The target is a CHASE3 domain-containing protein from Gammaproteobacteria, possibly a single domain of it: MSAPDPAEGRFRRRLNRRMGMHRLGILFSMLFALAGFSYNVWRMEATEQNERVRTASFEILTRLAALEQVLFAAHYDQDPEEGNPRRGWVLVGLIEDLSMLASPEVEARAHRLRATWAADWEAMPEDPAAVQRLEAAIEAVRDETRRLVRSLH

The starting binder is a nanobody, numbered sequentially along its chain: QVQLVESGGGLVQAGGSLKVSCAASGRTFSTYYMAWFRQAPGKEREFVSGISKSGKAKYADSVKGRFTISRDNTKNTVSLQMDSLKPEDTAVYYCAALKGLGRTVTNPNSYDYWGQGTQVTVSS

Modelled complex:
Amino acid sequence: MSAPDPAEGRFRRRLNRRMGMHRLGILFSMLFALAGFSYNVWRMEATEQNERVRTASFEILTRLAALEQVLFAAHYDQDPEEGNPRRGWVLVGLIEDLSMLASPEVEARAHRLRATWAADWEAMPEDPAAVQRLEAAIEAVRDETRRLVRSLH
Amino acid sequence: QVQLVESGGGLVQAGGSLKVSCAASGRTFSTYYMAWFRQAPGKEREFVSGISKSGKAKYADSVKGRFTISRDNTKNTVSLQMDSLKPEDTAVYYCAALKGLGRTVTNPNSYDYWGQGTQVTVSS
């Protein structure tokens, strides 16, 4: 029985080494692609979360301005339509709902605003002290919401 | 209790002007939303103009730019200056008063007190 062809052995080793290096290269390429894809997915989710918070925060600021308009129309103008307390109830509820998408600190202030509205909505057309309490509660939500927006990247 | 008395109605030519006034009795006039309604024969009473305590005015689209509402809280009067009058403006004009919030000012059923009305006739 003759010994195996030496040239065949060298060819097999060279081929196996090249296949091993190709597999290692493919593995590194797949790992880099997976890492890049995973990073991009993570970044997209983080960016999307900040945009939801920013959007909710801008909606809160808009609804606070509308609530102030109801308050002023009721107290200073005594306008039966523009000062309608039902608009105020809708607005404080919406601000509270939006605040859950913003931050715990905004949400706490939105809860206090709703409680202040519930206590003072009936008196505020005639009572300046009720107006002052409502203004303070509105400003507390506004200030915290602005602080949150400034903190986003 | 509030009593409302309109005055200043009459006959006027198309394109002319007329001022109607409403005198209110009672110490609380300054807290009321005041409005003018009109009713032509065979038609429902319709909103013309209204004015808040602070002087903020509202107008029906059909009179916007031609009519001007004003109030004088020291004299307890509300006035409607009607310019560029048209035959379609012919109606009995009623003064009305509303107190409270959460009411639709264009709905006649929202109003607590009414005057007896003054006739305005616009000839062609």
């Amino acid at each position: 029985m003759s010994a195996p062809d030496p040239a065949e052995g060298r060819f097999r080793r060279r081929l196996n080494r090249r296949m091993g290096m190709h597999r290692l290269g493919i593995l590194f390429s797949m790992l880099f692609a997976l890492a890049g894809f995973s990073y991009n997915v993570w970044r997209m989710e983080a960016t999307e979360q900040n945009e939801r918070v920013r959007t909710a925060s801008f909606e809160i600021l808009t609804r606070l301005a509308a609530l102030e308009q109801v308050l002023f129309a009721a107290h200073y103008d005594q306008d039966p339509e523009e000062g309608n307390p039902r608009r105020g109830w809708v607005l404080v509820g919406l601000i509270e709902d939006l605040s859950m998408l913003a931050s715990p600190e905004v949400e706490a202030r939105a809860h206090r605003l709703r409680a202040t509205w519930a206590a003072d909505w009936e008196a505020m057309p005639e009572d300046p002290a009720a107006v002052q309490r409502l203004e303070a509660a509105i400003e507390a939500v506004r200030d915290e919401t602005r602080r949150l927006v400034r903190s986003l990247h | 209790q509030v009593q409302l008395v309109e005055s200043g109605g009459g006959l006027v030519q198309a394109g002319g002007s007329l001022k109607v006034s409403c005198a209110a009795s009672g110490r609380t006039f300054s807290t009321y939303y005041m409005a003018w309604f009109r009713q032509a024969p065979g038609k429902e009473r319709e909103f013309v103009s209204g004015i808040s305590k602070s002087g903020k005015a509202k107008y029906a689209d059909s009179v916007k730019g031609r009519f001007t509402i004003s109030r004088d809280n020291t004299k307890n009067t509300v006035s409607l200056q009607m310019d560029s009058l048209k035959p379609e403006d012919t109606a009995v004009y009623y003064c009305a008063a509303l107190k409270g919030l959460g009411r639709t000012v264009t709905n006649p059923n929202s109003y607590d007190y009414w005057g007896q009305g003054t006739q305005v006739t616009v000839s062609s």

The site centers on a target loop that includes Gln78, Asp79, Pro80 and Glu81, with Ala74, Asp77, Pro85 and Pro125 around it. The nanobody's Tyr33 in CDR1 and Leu98 and Val105 in CDR3 rest against Pro80, while its Gly102 and Arg103 hydrogen-bond to that proline backbone to backbone. From CDR2, Lys53 meets Gln78, Ser54 hydrogen-bonds to Asp77, and Lys58 forms a salt bridge with Glu81. Every structure here, and every gain, loss or lack of change, is computed rather than measured.

The first mutant, S52R/K56R/T106L, is inferior to the starting design by the score. All three original residues are peripheral: binder Ser52 grazes target Asp77, Lys56 lies near Asp77, Asp79 and Glu82, and Thr106 brushes Glu81. Arginines might seem suited to so acidic a patch, but the mutant has no reliable modelled placement, perhaps because the added bulk does not fit. The start remains the working design.

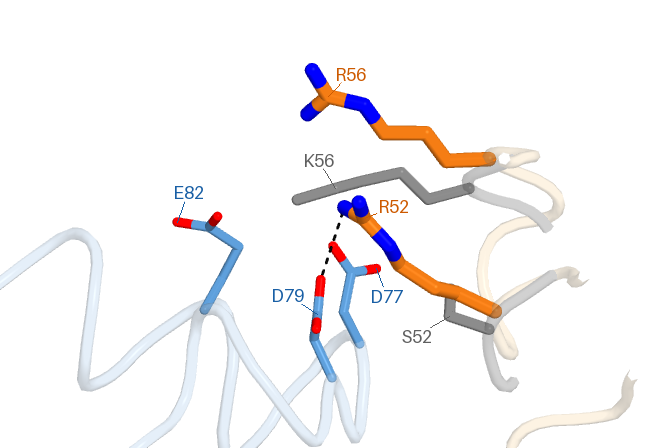
S52R and K56R near target Asp77, Asp79 and Glu82, with old side chains in gray, new ones in orange and target residues in blue. The close-ups each come from a single predicted structure, whose polar contacts are dashed; the discussion ignores those that don't recur across predictions.

With K58T/G102P/T104V, predicted binding is much weaker, and the model cannot settle on a complex. Threonine cannot replace the salt bridge from binder Lys58 to target Glu81. Proline at 102 lacks an amide hydrogen and restricts the backbone, which probably disturbs the pairing with target Pro80. Thr104 only skims Glu81, so it has little contact to lose.

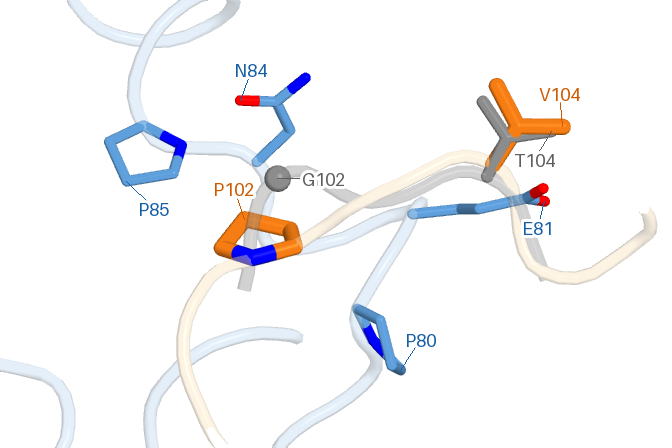
G102P and T104V, laid onto the earlier design's pose, with target Pro80, Glu81, Asn84 and Pro85.

T31S/L101W/G102V is far superior by the score and becomes the working design. In CDR3, Leu101 touched target Ala74, Gln78, Pro85 and Pro125. Tryptophan gives up Gln78 but keeps the others and extends over Pro80, Gly83 and Asn84, as suits a broad ring lying among prolines. Val102 preserves the backbone bond to Pro80, adds side-chain contact with it, and hydrogen-bonds through its backbone to Asn84. Ser31 loses a marginal touch on Gln78.

The binder's CDR2 also adjusts. Ser52 now leans on Gln78, and Lys53 gains a hydrogen bond to Gln78 and a salt bridge with Glu126. Ser54 trades its earlier Asp77 contacts for bonds to the target backbone, while in CDR3 Val105 stops pressing on Glu81. The substitutions at 101 and 102 are the likely source of the gain, though neither is isolated.

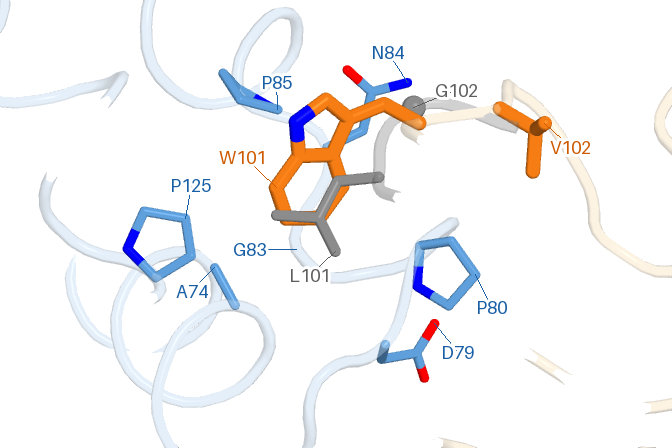
L101W and G102V with target Ala74, Pro80, Gly83, Asn84, Pro85 and Pro125.

S52N/S54T/G100V makes predicted binding much weaker than that of the new working design. Binder Ser52 hydrogen-bonds to the backbone of target Asp77, Ser54 to that of Tyr76 and Asp77, and both lie against Gln78. Gly100 sits at the edge of Pro80. Enlarging all three may crowd a close fit, but the mutant's position is too uncertain to show where.

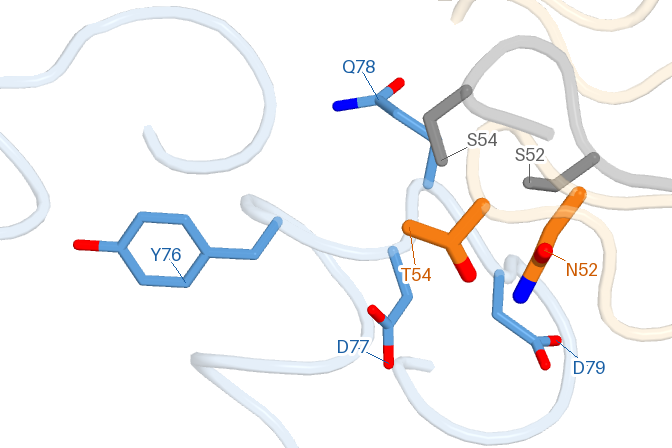
S52N and S54T beside target Tyr76, Asp77, Gln78 and Asp79.

For K56N/G100W/V105R, the result is far inferior by the score, with no dependable binding geometry. Asparagine removes the charge that binder Lys56 now uses in a salt bridge with target Asp77. Val105 offers a compact nonpolar surface to Pro80 and a backbone hydrogen bond to Glu81, a role arginine probably fills poorly. Tryptophan at 100 also demands far more room than glycine.

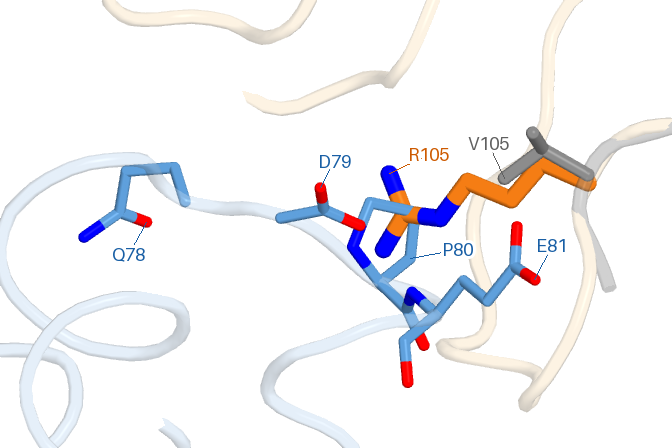
V105R, laid onto the earlier design's pose, with target Gln78, Asp79, Pro80 and Glu81.

S54V/R103D/S110N gives stronger predicted binding and is carried forward as the working design. Val54 gives up the serine's hydrogen bonds and instead nestles against target Asp77 and Gln78, suggesting that nonpolar contact serves well here. Binder Arg103 had only glancing contact with Glu81 and Asn84. Aspartate is similarly peripheral but also approaches target Arg87, where its charge may be helpful. Position 110 stays clear of the target, and binder Val102 gains contact with Glu81. The benefit cannot be assigned to any one substitution.

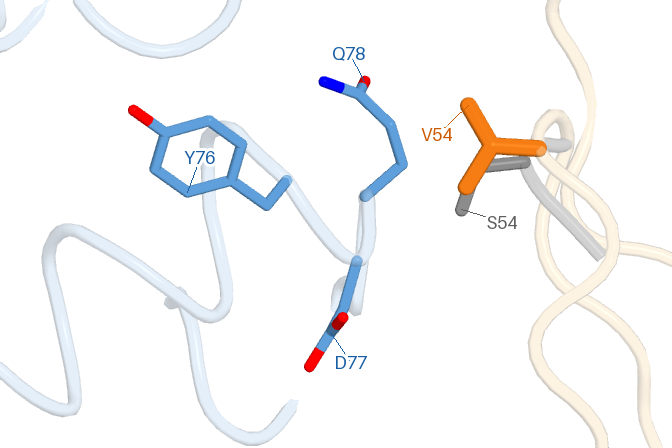
S54V beside target Tyr76, Asp77 and Gln78.

Predicted binding is much weaker for V102Y/T104I/V105I. Tyr102 keeps the backbone pairing with target Pro80 but loses the valine's snug contact with Pro80 and Glu81 and its bond to Asn84. Ile105 touches Pro80 and Glu81 but no longer makes the backbone hydrogen bond to Glu81, and position 104 remains marginal. Elsewhere, binder Lys58 and Trp101 pick up Asp79, and Asp103 bonds to Asn84. These additions apparently cannot offset a poorer fit along CDR3.

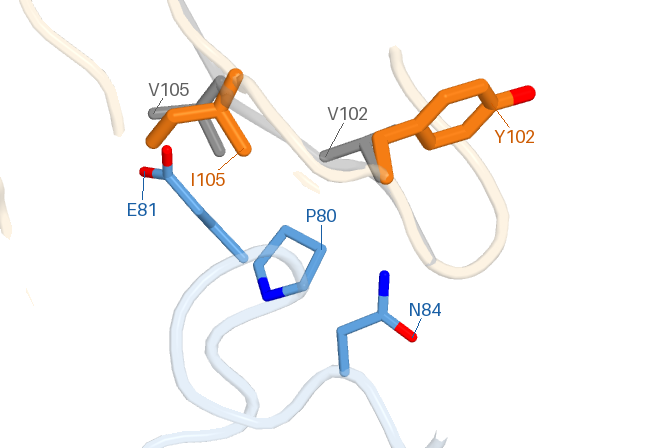
V102Y and V105I with target Pro80, Glu81 and Asn84.

The mutant S52K/L98D/V102I is far inferior by the score and cannot be placed with confidence. Aspartate at 98 puts a charge where leucine covered the nonpolar ring of target Pro80, within an already acidic loop. Lysine is much longer than the serine that reaches the Asp77 backbone. Either could explain the loss, so the effect of the modest change to Ile102 is unknown.

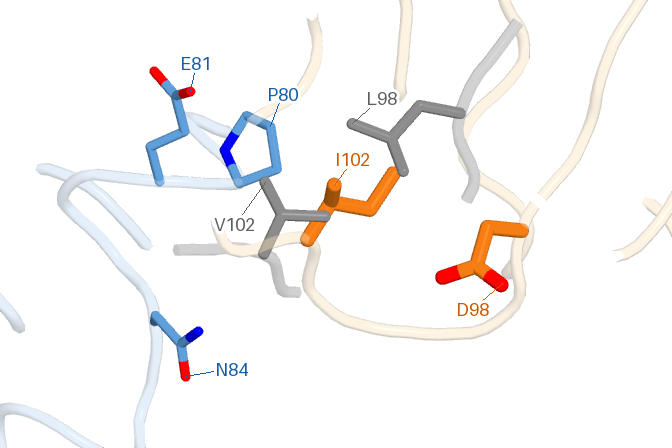
V102I and L98D with target Pro80, Glu81 and Asn84.

S52Q/G100S/W101L also has much weaker predicted binding. Returning to leucine removes the ring that spans the target from Ala74 to Pro125, while the other substitutions enlarge small residues beside Asp77 and Pro80. Lost coverage and crowding are both plausible, but no trustworthy complex emerges to distinguish them.

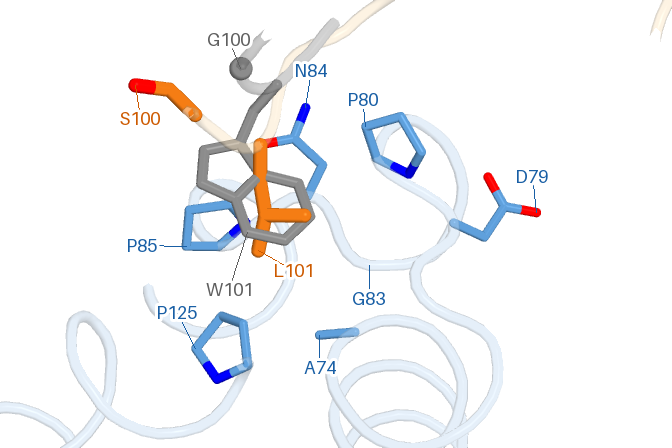
W101L and G100S with target Ala74, Pro80, Gly83, Asn84, Pro85 and Pro125.

By the score, V54D/K56N/K58T is inferior to the working design. Asp54 keeps contact with target Gln78 but loses Asp77, whose charge it shares. Asn56 replaces the salt bridge to Asp77 with a hydrogen bond to its backbone, and Thr58 no longer reaches Glu81. The binder still docks, but removing two positive charges and adding a negative one probably makes CDR2 a worse match for this acidic surface.

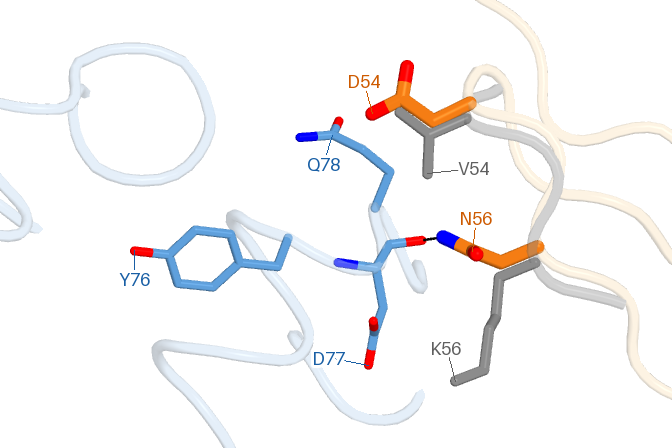
V54D and K56N beside target Tyr76, Asp77 and Gln78.

S52N/K58Q/G100N leaves predicted binding much weaker. Asn52 merely brushes target Asp77, Gln78 and Asp79, without the serine's hydrogen bond. Neutral Gln58 stays near Glu81 but cannot form the salt bridge. Asn100 is as marginal to Pro80 as glycine was, and binder Val105 loses its hold on that proline. Both CDR2 and CDR3 appear to loosen.

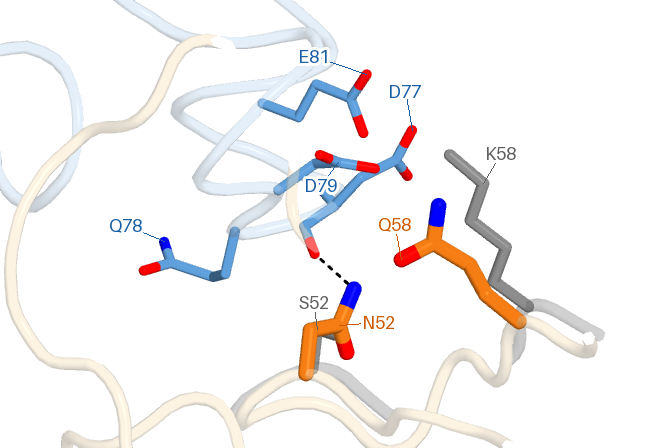
S52N and K58Q with target Asp77, Gln78, Asp79 and Glu81.

K53H/V54H/V102N is far inferior by the score, and its placement is unresolved. Histidine is shorter than lysine and mostly neutral, so it is unlikely to bridge target Gln78 and Glu126 as binder Lys53 does. The other substitutions put polar groups in place of valines that fit against Asp77 and Gln78 on one side and Pro80 and Glu81 on the other.

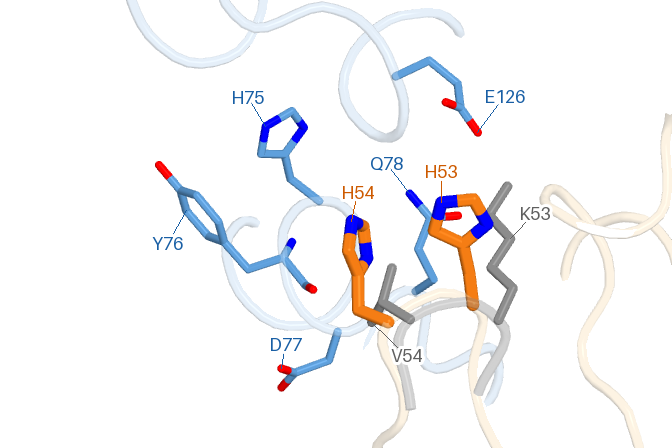
V54H and K53H with target Tyr76, Asp77, Gln78 and Glu126.

With W101L/T104D/N110Y, predicted binding is much weaker. Leu101 retains only target Pro80 and Pro85 from the tryptophan's broad footprint, Asp104 brings a like charge close to Glu81, and Tyr110 stays off the interface. Binder Val102 loses contact with Glu81, and Val105 exchanges its backbone bond to that residue for simple contact. Asp103 gains a hydrogen bond to Asn84 and a salt bridge with target Arg86, which seemingly do not make up for the smaller footprint and the repulsion.

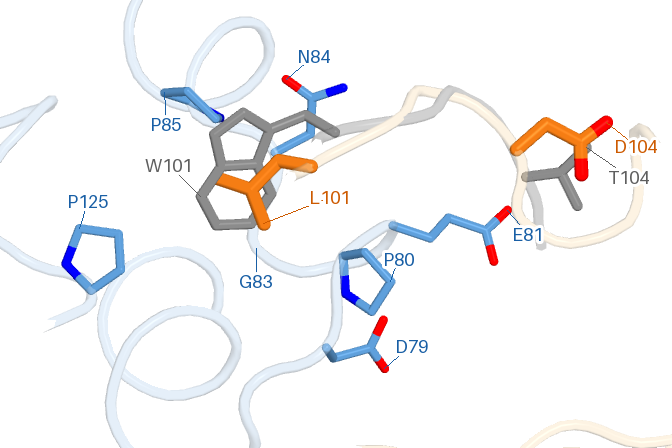
W101L and T104D with target Pro80, Glu81, Gly83, Asn84, Pro85 and Pro125.

The score rates S52N/L98G/T104N far inferior. Here Asn52 reproduces the serine's contacts with target Asp77 and Gln78, so asparagine can be accommodated, and Asn104 remains peripheral. The visible damage is in CDR3: Gly98 no longer touches Pro80, and binder Val105 loses both Pro80 and its bond to Glu81. Leu98 may therefore support the neighboring CDR3 residues as well as covering the proline.

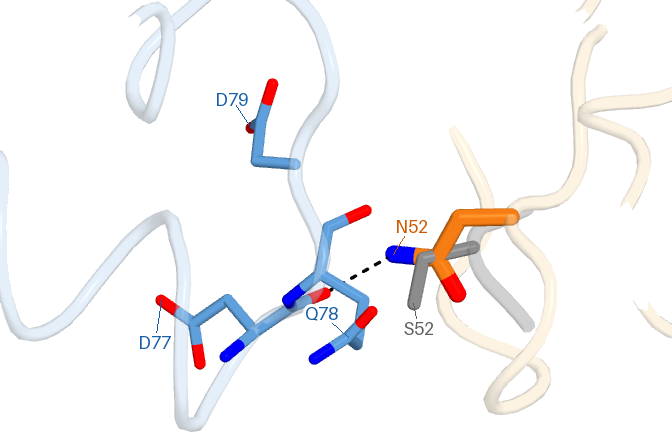
S52N beside target Asp77, Gln78 and Asp79.

Y33E/K56H/D103T results in much weaker predicted binding and no well-defined complex. Glutamate replaces an aromatic ring on target Pro80 with a negative charge, and histidine probably forfeits the salt bridge to Asp77. These look more costly than the change at binder position 103, which only skirts Glu81, Asn84 and Arg87.

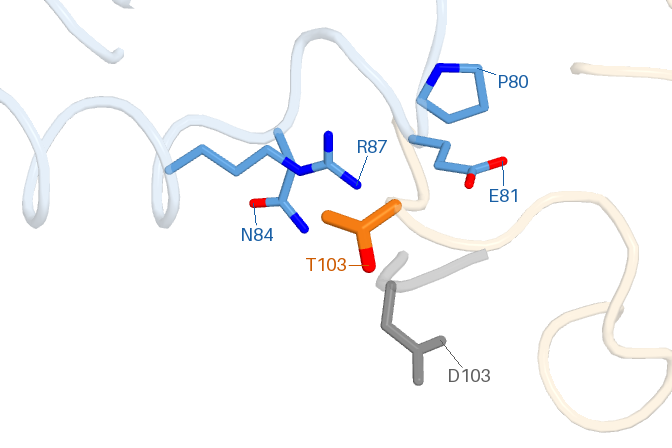
D103T, laid onto the earlier design's pose, with target Pro80, Glu81, Asn84 and Arg87.

V54T/D103T/T104Q is inferior by the score. Thr54 has valine's shape and keeps contact with target Gln78, but hydrogen-bonds to the Asp77 backbone instead of resting on that residue. Thr103 and Gln104 are as peripheral as their predecessors, and binder Val102 loses contact with Glu81. This roughly reverses the contact changes seen when Val54 and Asp103 arrived, supporting that pair without separating their contributions.

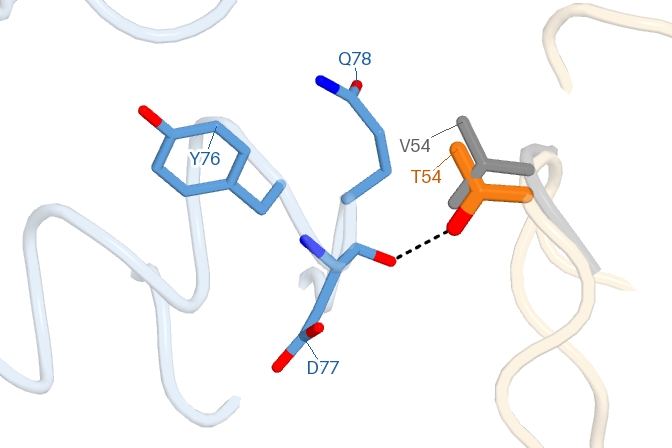
V54T beside target Tyr76, Asp77 and Gln78.

For Y33V/V54I/W101H, predicted binding is much weaker, and the model offers no convincing placement. Binder Tyr33 and Trp101 both lie against target Pro80, and shrinking them together probably uncovers much of the proline-rich surface. Ile54 is a conservative change beside Asp77 and Gln78 that cannot be judged in this company.

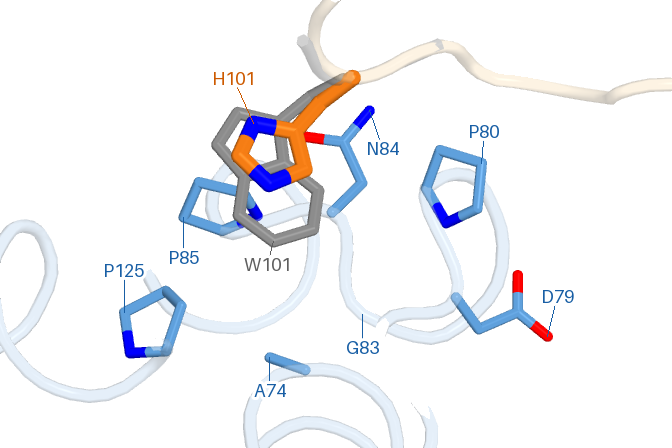
W101H with target Ala74, Pro80, Gly83, Asn84, Pro85 and Pro125.

The best design overall combines T31S/L101W/G102V with S54V/R103D/S110N. It is far superior to the start by the score, and its interface is predicted with confidence: QVQLVESGGGLVQAGGSLKVSCAASGRTFSSYYMAWFRQAPGKEREFVSGISKVGKAKYADSVKGRFTISRDNTKNTVSLQMDSLKPEDTAVYYCAALKGWVDTVTNPNNYDYWGQGTQVTVSS

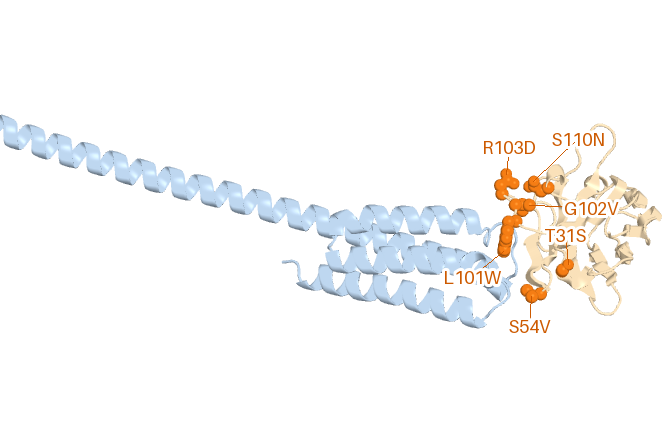
The whole final complex, with the target in pale blue, the binder in pale orange and side chains that differ from the start as orange spheres.

The predictions favor a binder that surrounds target Pro80 with nonpolar side chains: an aromatic Tyr33, aliphatic Leu98 and Val105, and a compact Val102. They favor a large ring at 101, where tryptophan also covers Ala74, Gly83, Asn84, Pro85 and Pro125. This arrangement keeps backbone hydrogen bonds from binder 102 to Pro80 and Asn84, and from 105 to Glu81. In CDR2, the preferred pattern is a small Ser52 bonded to the Asp77 backbone, a nonpolar Val54 against Asp77 and Gln78, and lysines at 53, 56 and 58 paired with target Glu126, Asp77 and Glu81 respectively.

The predictions disfavor removing those positive charges, shrinking the residues over Pro80, or placing acids at 33, 54, 98 or 104. Asp103, near target Arg87, shows that an acid can be acceptable at the rim. Every mutant that replaces Ser52 or Gly100 fares worse, so both are best kept small, while positions 31 and 110 make no lasting contact. Since all substitutions come in groups of three, these preferences are inferences, firmest where the modelled contacts and the outcomes agree.